# Side-chain swaps in a minibinder against a TetR family regulator

The binder covers a mostly helical surface toward the N-terminus of a putative TetR family transcriptional regulator from Novosphingobium sp. KN65.2. This surface mixes nonpolar side chains with charged ones and extends into neighbouring loops.

Target sequence: MTSRRFHHGNLRAALIDLATMDLVAGSAETLSLRDLSARLGVSRAAPYRHFPTKEDLLRAVAEAGLRRITEEYLAAESMEARPAERLRIACRAYLALAADNPGLFNLLFFTHAYADGQRKDGGSPGSAFSIFERLVAANLDARDEIEVRPKALAAWSLLHGFAVLRMQGRISTFASEEQVMETVVNIACMPL

Starting 64-residue minibinder: SWFEKKMRELIRDLKNPGKVSRETRRYFRFLYKFFRRKFGKPGNKNYRLFKRVDRAYRKFKRAE

In silico complex, binder last:
């Protein structure tokens, strides 16, 4: 259900959407509030009521991206499926985000200002990592929190490393990206 | 996916627009152009969904 309304109060959401779309094709460095204003036909001052700086807009875009992956993980968790299948769907959702949105992925994980925010809040109960950790736990016999967390971090590290290498075009040099992805997901989902 | 969700939202908004500001019309146009560029070729997995966006957008434009 969209919350976007066709009245003046939706400028904030429109700016986030357009910035998100710009990141599909470009990078955070080329994003311009002035250009977004021109494209929407609003005054040059209007976006600054919502986002005093470009960095504030990028932070909101990053936050929206984290909510998207969080929602995918929650949906996977609530599926009527075996724990391994739920975890597999979550792993694929992570890799799909990276494949479909490389600029957003870079913003979330490599842009210093937003990576710091993620590092500080990634352990929160509602965070994407915490939900991913529960998905990993449901796929294991282990009941020790320490045991679950190292396995969840290992799975994330594997997915993340593959995502980065794929974005750089380094996987296709050696093998089919699809076959490697399947192997990566299989390993990430092992109940070890 | 996010794109599929956004296309479905756009279809709903275009079918029930009410009175829309000039800024909202420009927003719809930009989304339409973005989705046409990304999914507007036959053979794309989202081509059928984009054709629904296209029909809704053309009806919206004719009603203006």
């Amino acid at each position: 259900m969209t919350s976007r309304r066709f009245h003046h109060g939706n400028l904030r959401a429109a700016l986030i959407d357009l910035a998100t779309m710009d990141l599909v094709a470009g990078s955070a460095e080329t994003l311009s509030l002035r250009d977004l204003s021109a494209r929407l036909g609003v005054s040059r001052a209007a976006p600054y009521r919502h986002f005093p700086t470009k960095e504030d807009l990028l932070r909101a875009v990053a936050e929206a991206g984290l909510r998207r992956i969080t929602e995918e993980y929650l949906a996977a968790e609530s599926m009527e499926a075996r724990p391994a299948e739920r975890l597999r769907i979550a792993c694929r959702a992570y890799l799909a985000l990276a494949a479909d949105n490389p600029g957003l992925f870079n913003l979330l994980f490599f842009t210093h200002a937003y990576a710091d925010g993620q590092r500080k809040d990634g352990g929160s109960p509602g965070s994407a990592f915490s939900i991913f950790e529960r998905l990993v736990a449901a796929n294991l016999d282990a009941r020790d929190e320490i045991e679950v967390r190292p396995k969840a971090l290992a799975a994330w590290s594997l997915l993340h490393g593959f995502a980065v290498l794929r974005m750089q075009g380094r996987i296709s040099t050696f093998a089919s990206e699809e076959q490697v992805m399947e192997t990566v997901v299989n390993i990430a989902c092992m109940p070890l | 996916s996010w794109f599929e969700k956004k296309m479905r939202e756009l279809i709903r908004d275009l079918k029930n627009p009410g009175k829309v500001s000039r800024e909202t019309r420009r927003y719809f146009r930009f989304l339409y152009k973005f989705f046409r560029r990304k999914f507007g070729k036959p053979g794309n997995k989202n081509y059928r969904l984009f054709k629904r966006v296209d029909r809704a957008y053309r009806k919206f434009k004719r009603a203006e």

The binder's first helix lies against target T20, M21, V24 and R68, and forms salt bridges with target D17 and E71. Its second helix reaches from target M21 across L18 and A14 to the A38–V42 segment, and also touches target F6. Each variant is made from the best design so far, called the working design, and compared with it. All structures and outcomes are computed predictions, not measurements.

## 1. K6Y

If K6Y is applied to the binder, predicted binding goes down sharply. Binder K6, in the first helix, forms a salt bridge with target D17. Tyrosine replaces the flexible, positive side chain with a neutral ring, and the variant cannot be placed reliably on the target. Loss of the charge pair is a likely cause, and lysine stays.

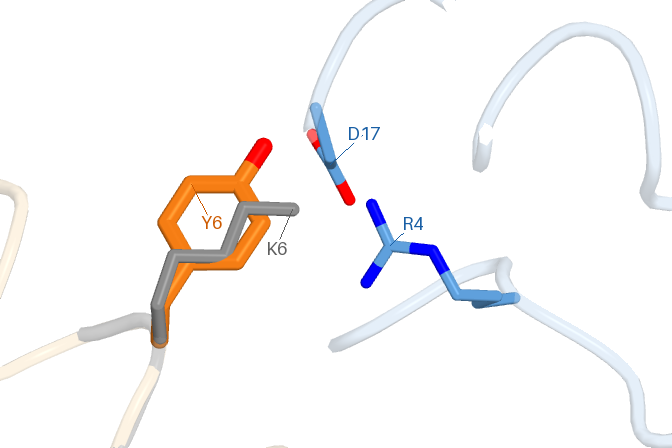
K6Y laid onto the earlier design's pose, with the old side chain in gray, the new one in orange, and target R4 and D17 in blue. Only one of the repeated predictions is pictured each time, with dashes for its possible hydrogen bonds; only those that persist from model to model count as bonds in the text.

## 2. F30Y

As a result of F30Y, predicted affinity holds. Binder F30, in the second helix, rests against target L18 and R39. Tyrosine keeps both contacts, reaches target M21, and hydrogen bonds to target D22 and R39. These additions bring no clear benefit, perhaps because they only repay the cost of taking the hydroxyl out of water. The swap is not kept.

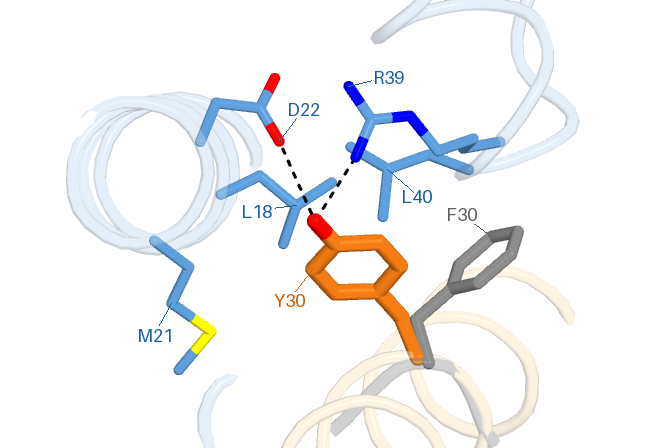
F30Y with target L18, M21, D22, R39 and L40.

## 3. F34T

Against the target, F34T is predicted to make a far worse binder. The ring of binder F34, in the second helix, lies against target M21, a favorable pairing of aromatic and sulfur-containing side chains. With threonine, no dependable complex emerges. The short, polar side chain probably cannot cover the methionine, and F34 is retained.

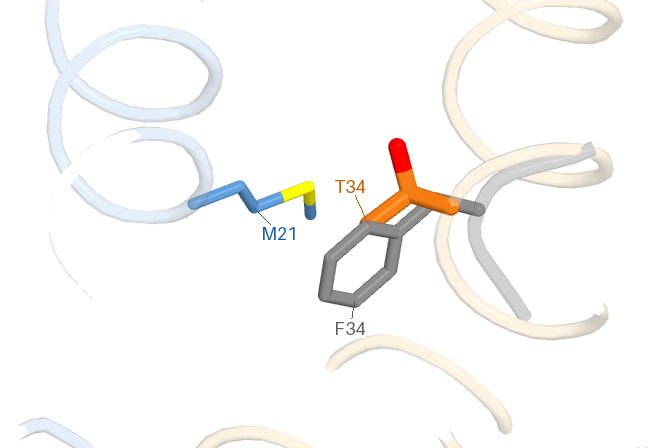
F34T beside target M21.

## 4. V20L

The V20L variant performs on par with the working design in the prediction. Binder V20 sits in a loop and has no consistent contact with the target. The longer leucine only grazes target H7, which appears too little to matter. The starting sequence remains the working design.

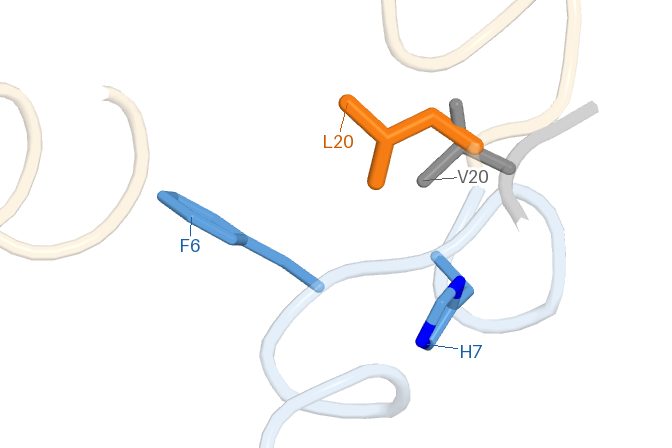
V20L with target F6 and H7.

## 5. F30N

If F30N is applied, modelled binding goes up by a large margin. Like phenylalanine, asparagine touches target L18, but it exchanges the ring's packing against target R39 for hydrogen bonds to that residue's backbone and side chain. Tyrosine also bonds to R39 without a gain, so the backbone bond or the more compact fit is the likelier explanation. F30N enters the working design.

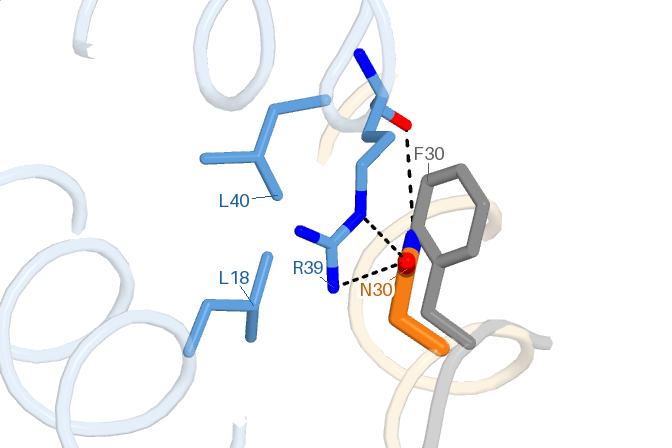
F30N with target L18, R39 and L40.

## 6. K6E

As a result of K6E, computed affinity decreases steeply. The swap puts a negative charge where binder K6 pairs with the acidic target D17, and the binder's placement becomes uncertain. Repulsion may contribute, but neutral tyrosine also fares badly, which points to the missing salt bridge as the shared cause. The swap is discarded.

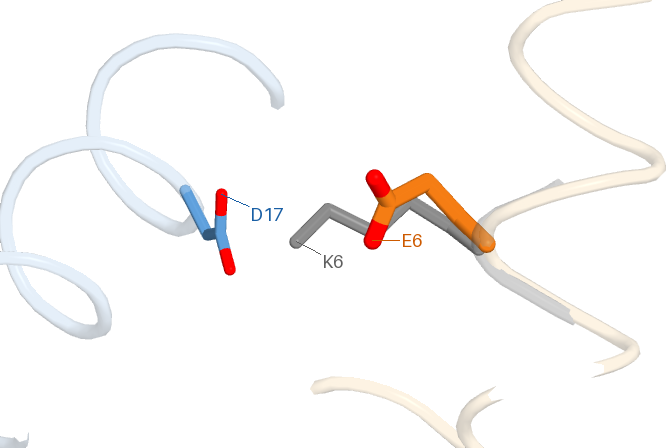
K6E laid onto the earlier design's pose, beside target D17.

## 7. L31I

L31I makes for an essentially unchanged binder in the prediction. Binder L31, in the second helix, contacts target M21. Isoleucine preserves that contact and adds target L18, while binder Y27 loses its own contact with L18. The nonpolar packing seems to be redistributed with no net gain, and leucine stays.

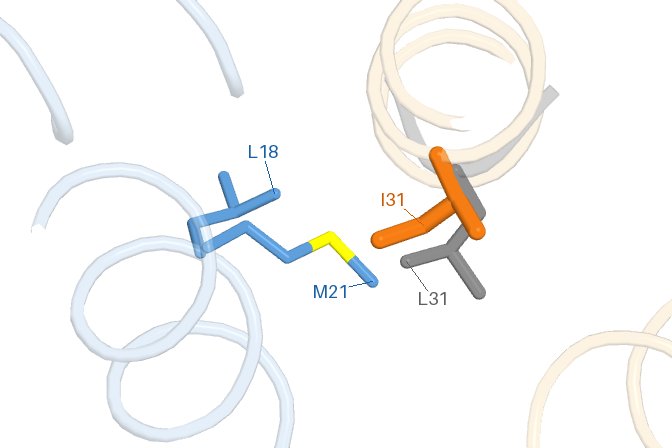
L31I with target L18 and M21.

## 8. R26Y and F35N

The variant carrying R26Y and F35N is predicted to perform far worse than the working design. In the second helix, binder R26 hydrogen bonds to the backbone of target A38 and lies along target R39, L40 and G41, while binder F35 helps cover target M21. The variant has no trustworthy bound arrangement. Losing either the backbone bond or the nonpolar cover could be responsible, and neither swap is kept.

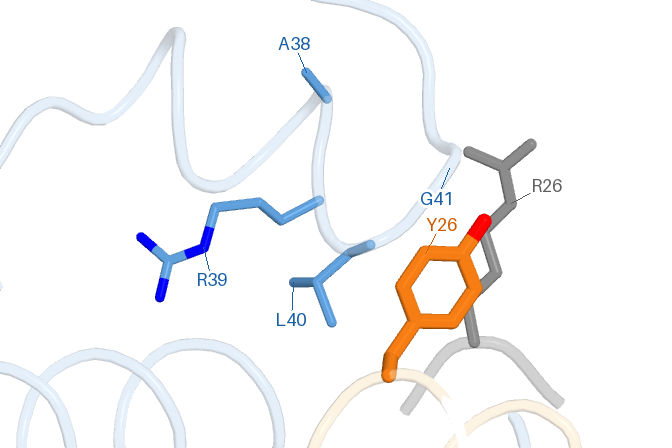
R26Y with target A38, R39, L40 and G41.

## 9. F3A and F34H

If F3A and F34H are applied together, expected binding goes down greatly. Binder F3, in the first helix, touches target V24 and D100, and binder F34 sits against target M21 and V24. Alanine removes one ring and histidine makes the other more polar, leaving the complex poorly defined. Weaker nonpolar packing is plausible, although the two effects cannot be separated. Both phenylalanines remain.

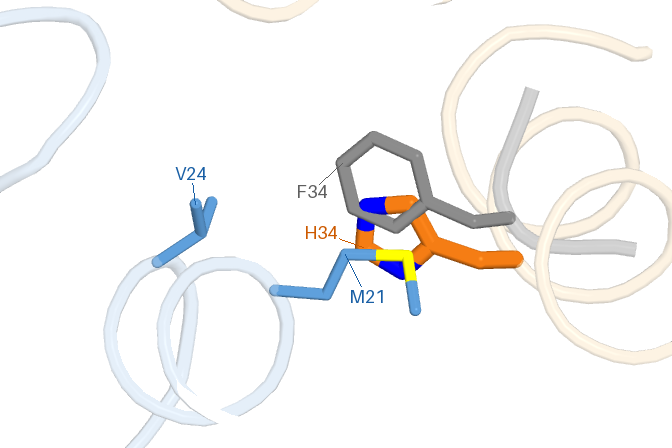
F34H with target M21 and V24.

## 10. E23L

As a result of E23L, predicted affinity increases. Binder E23, early in the second helix, touches target V42, whereas leucine settles against target L11 and L40. A nonpolar side chain probably suits these leucines better than a carboxylate does. The gain comes even though binder F35 loses contact with target M21 and binder R12 approaches the like-charged target R5. E23L joins F30N in the working design.

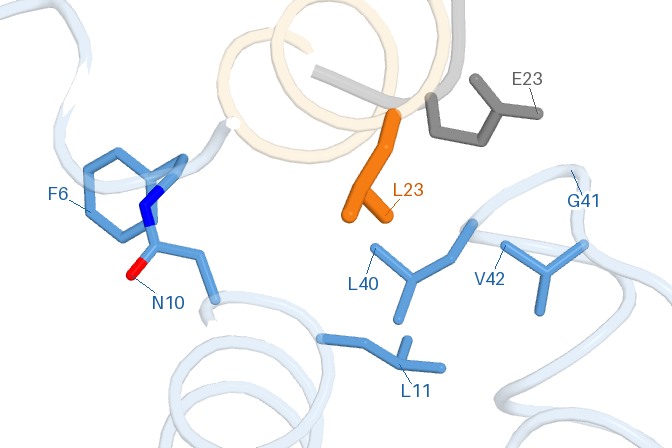
E23L with target F6, N10, L11, L40, G41 and V42.

## 11. W2Y and R26Y

Together, W2Y and R26Y make for a much worse predicted binder. Binder W2, in the first helix, spans target T20, M21 and R68, while binder R26 bonds to the backbone of target A38 and touches target L40. The variant cannot be positioned with confidence. Tyrosine may cover less surface than tryptophan, but R26Y also appears in variant 8 and could contribute to both losses. Neither swap is adopted.

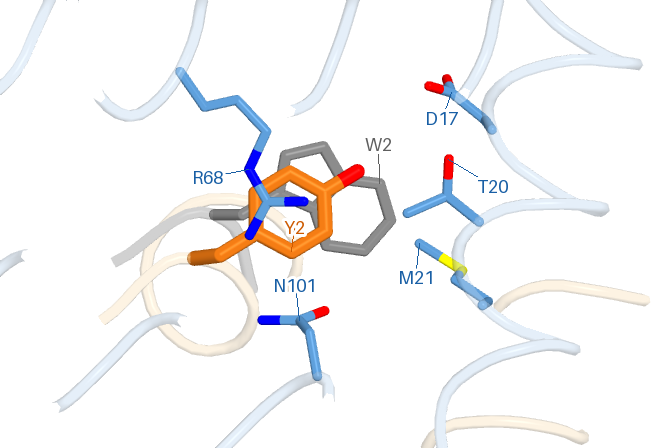
W2Y with target D17, T20, M21, R68 and N101.

## 12. K19R and L31E

The variant with K19R and L31E performs far below the working design in modelled binding. Binder loop position 19 makes no lasting target contact as either lysine or arginine. Binder L31 rests on target M21, but E31 lies against target R134 and forms a salt bridge with it, with the binder in a different pose. A charge is probably ill suited to the methionine patch, though L31E is not tested alone. Both swaps are dropped.

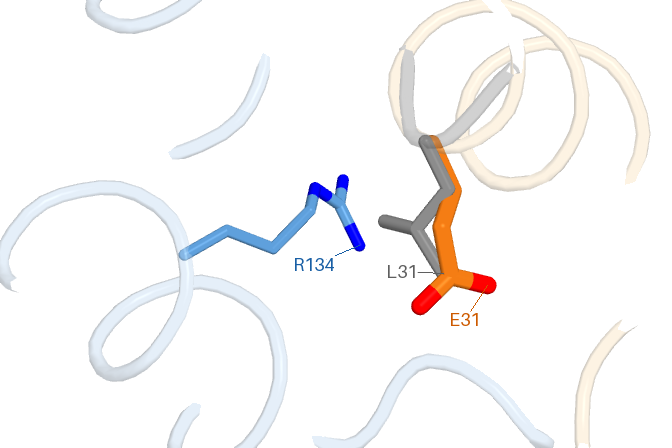
L31E with target R134, the old binder laid onto the new pose.

## 13. K6N and E9R

If K6N and E9R are applied, predicted binding goes down severely. Asparagine removes the charge that pairs with target D17, and arginine replaces binder E9, a first-helix residue that only brushes target R5. No reliable placement results. The loss agrees with the other swaps of binder K6, although repulsion between the arginines may add to it. The working design is unchanged.

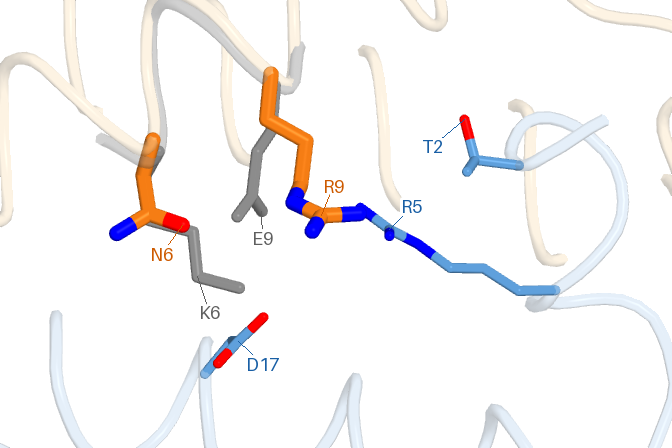
K6N and E9R laid onto the earlier design's pose, with target T2, R5 and D17.

## 14. L23V and R26Y

As a result of L23V and R26Y, computed affinity holds about level. Binder V23 keeps target L11 but no longer reaches target L40. Binder Y26 gives up the backbone bond to target A38 and lies along target R39, L40 and G41, while binder T24 gains a hydrogen bond to the backbone of target G9.

Gains and losses may cancel, and the pair is not carried forward. Since Y26 is tolerated here, F35N and W2Y become likelier causes of the losses in variants 8 and 11, although the surrounding sequences differ.

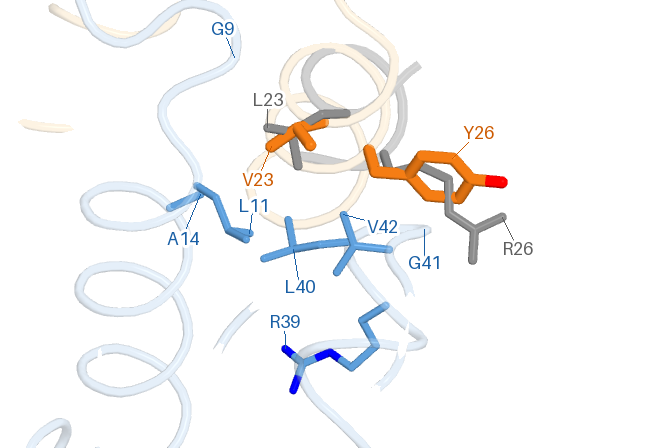
L23V and R26Y with target G9, L11, A14 and R39–V42.

## 15. F3T and R12L

Against the target, F3T with R12L is expected to make a worse binder. Threonine loses the contact of binder F3 with target V24. Leucine removes the charge of binder R12 near target R5, and neither new side chain engages the target consistently. The lost packing may outweigh any relief from repulsion, and both swaps are set aside.

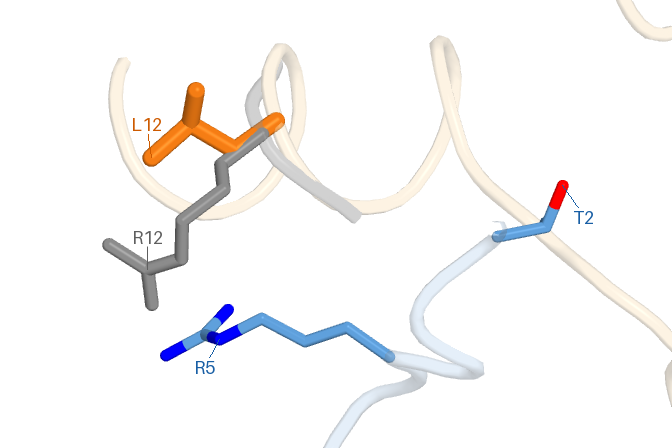
R12L with target T2 and R5.

## 16. K5M and R26N

The variant with K5M and R26N is predicted to perform better than the working design. Binder K5, in the first helix, has only marginal contact with target E71 at this stage, whereas methionine lies against target R68. Binder N26 keeps the contact with target L40 and hydrogen bonds to its backbone, replacing arginine's bond to target A38. Either the new packing or the shorter polar side chain could account for the gain, and both swaps are kept.

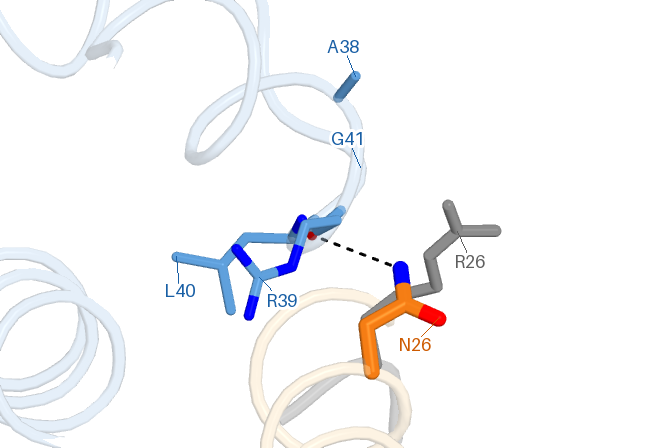
R26N with target A38, R39, L40 and G41.

## The resulting design

The best design carries K5M, E23L, R26N and F30N. It is predicted to bind far better than the starting design, and its interface is modelled with confidence.

Final sequence: SWFEMKMRELIRDLKNPGKVSRLTRNYFRNLYKFFRRKFGKPGNKNYRLFKRVDRAYRKFKRAE

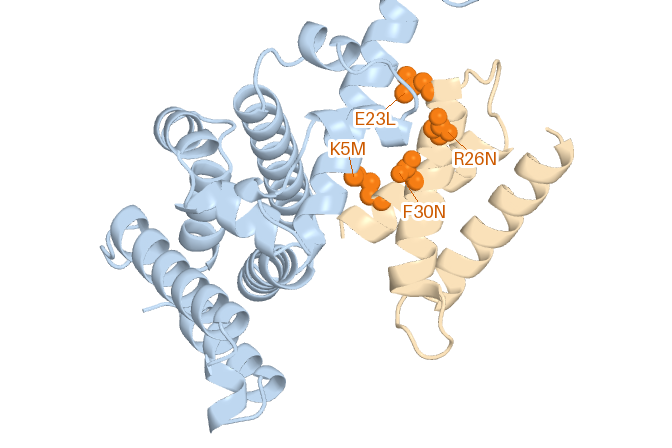
The whole final complex, with the target in pale blue, the binder in pale orange, and side chains that differ from the start as orange spheres.

## What this target wants from a binder

The predictions favor large nonpolar side chains over target M21 and V24, supplied by binder W2, F3, L31 and F34. Isoleucine is tolerated at binder position 31, but variants that shrink these residues or make them polar fare worse. That evidence is direct for F34 and comes from paired swaps for the others. The predictions also favor a positive charge at binder position 6, opposite target D17. Binder Y27 hydrogen bonds to the same aspartate, although it is never varied.

Around target R39 and L40, the favored design uses short amides that reach the backbone: asparagine at binder position 30 and, less certainly, at 26. The benefit of N26 cannot be separated from that of binder M5 against target R68. At binder position 23, leucine is favored over glutamate and contacts target L11 and L40.

The predictions argue against removing the charge of binder K6, trimming the aromatic side chains, or placing an acid beside target M21. They also give no reason to add contacts for their own sake: at binder position 30, tyrosine touches more of the target, yet asparagine gives the large predicted gain.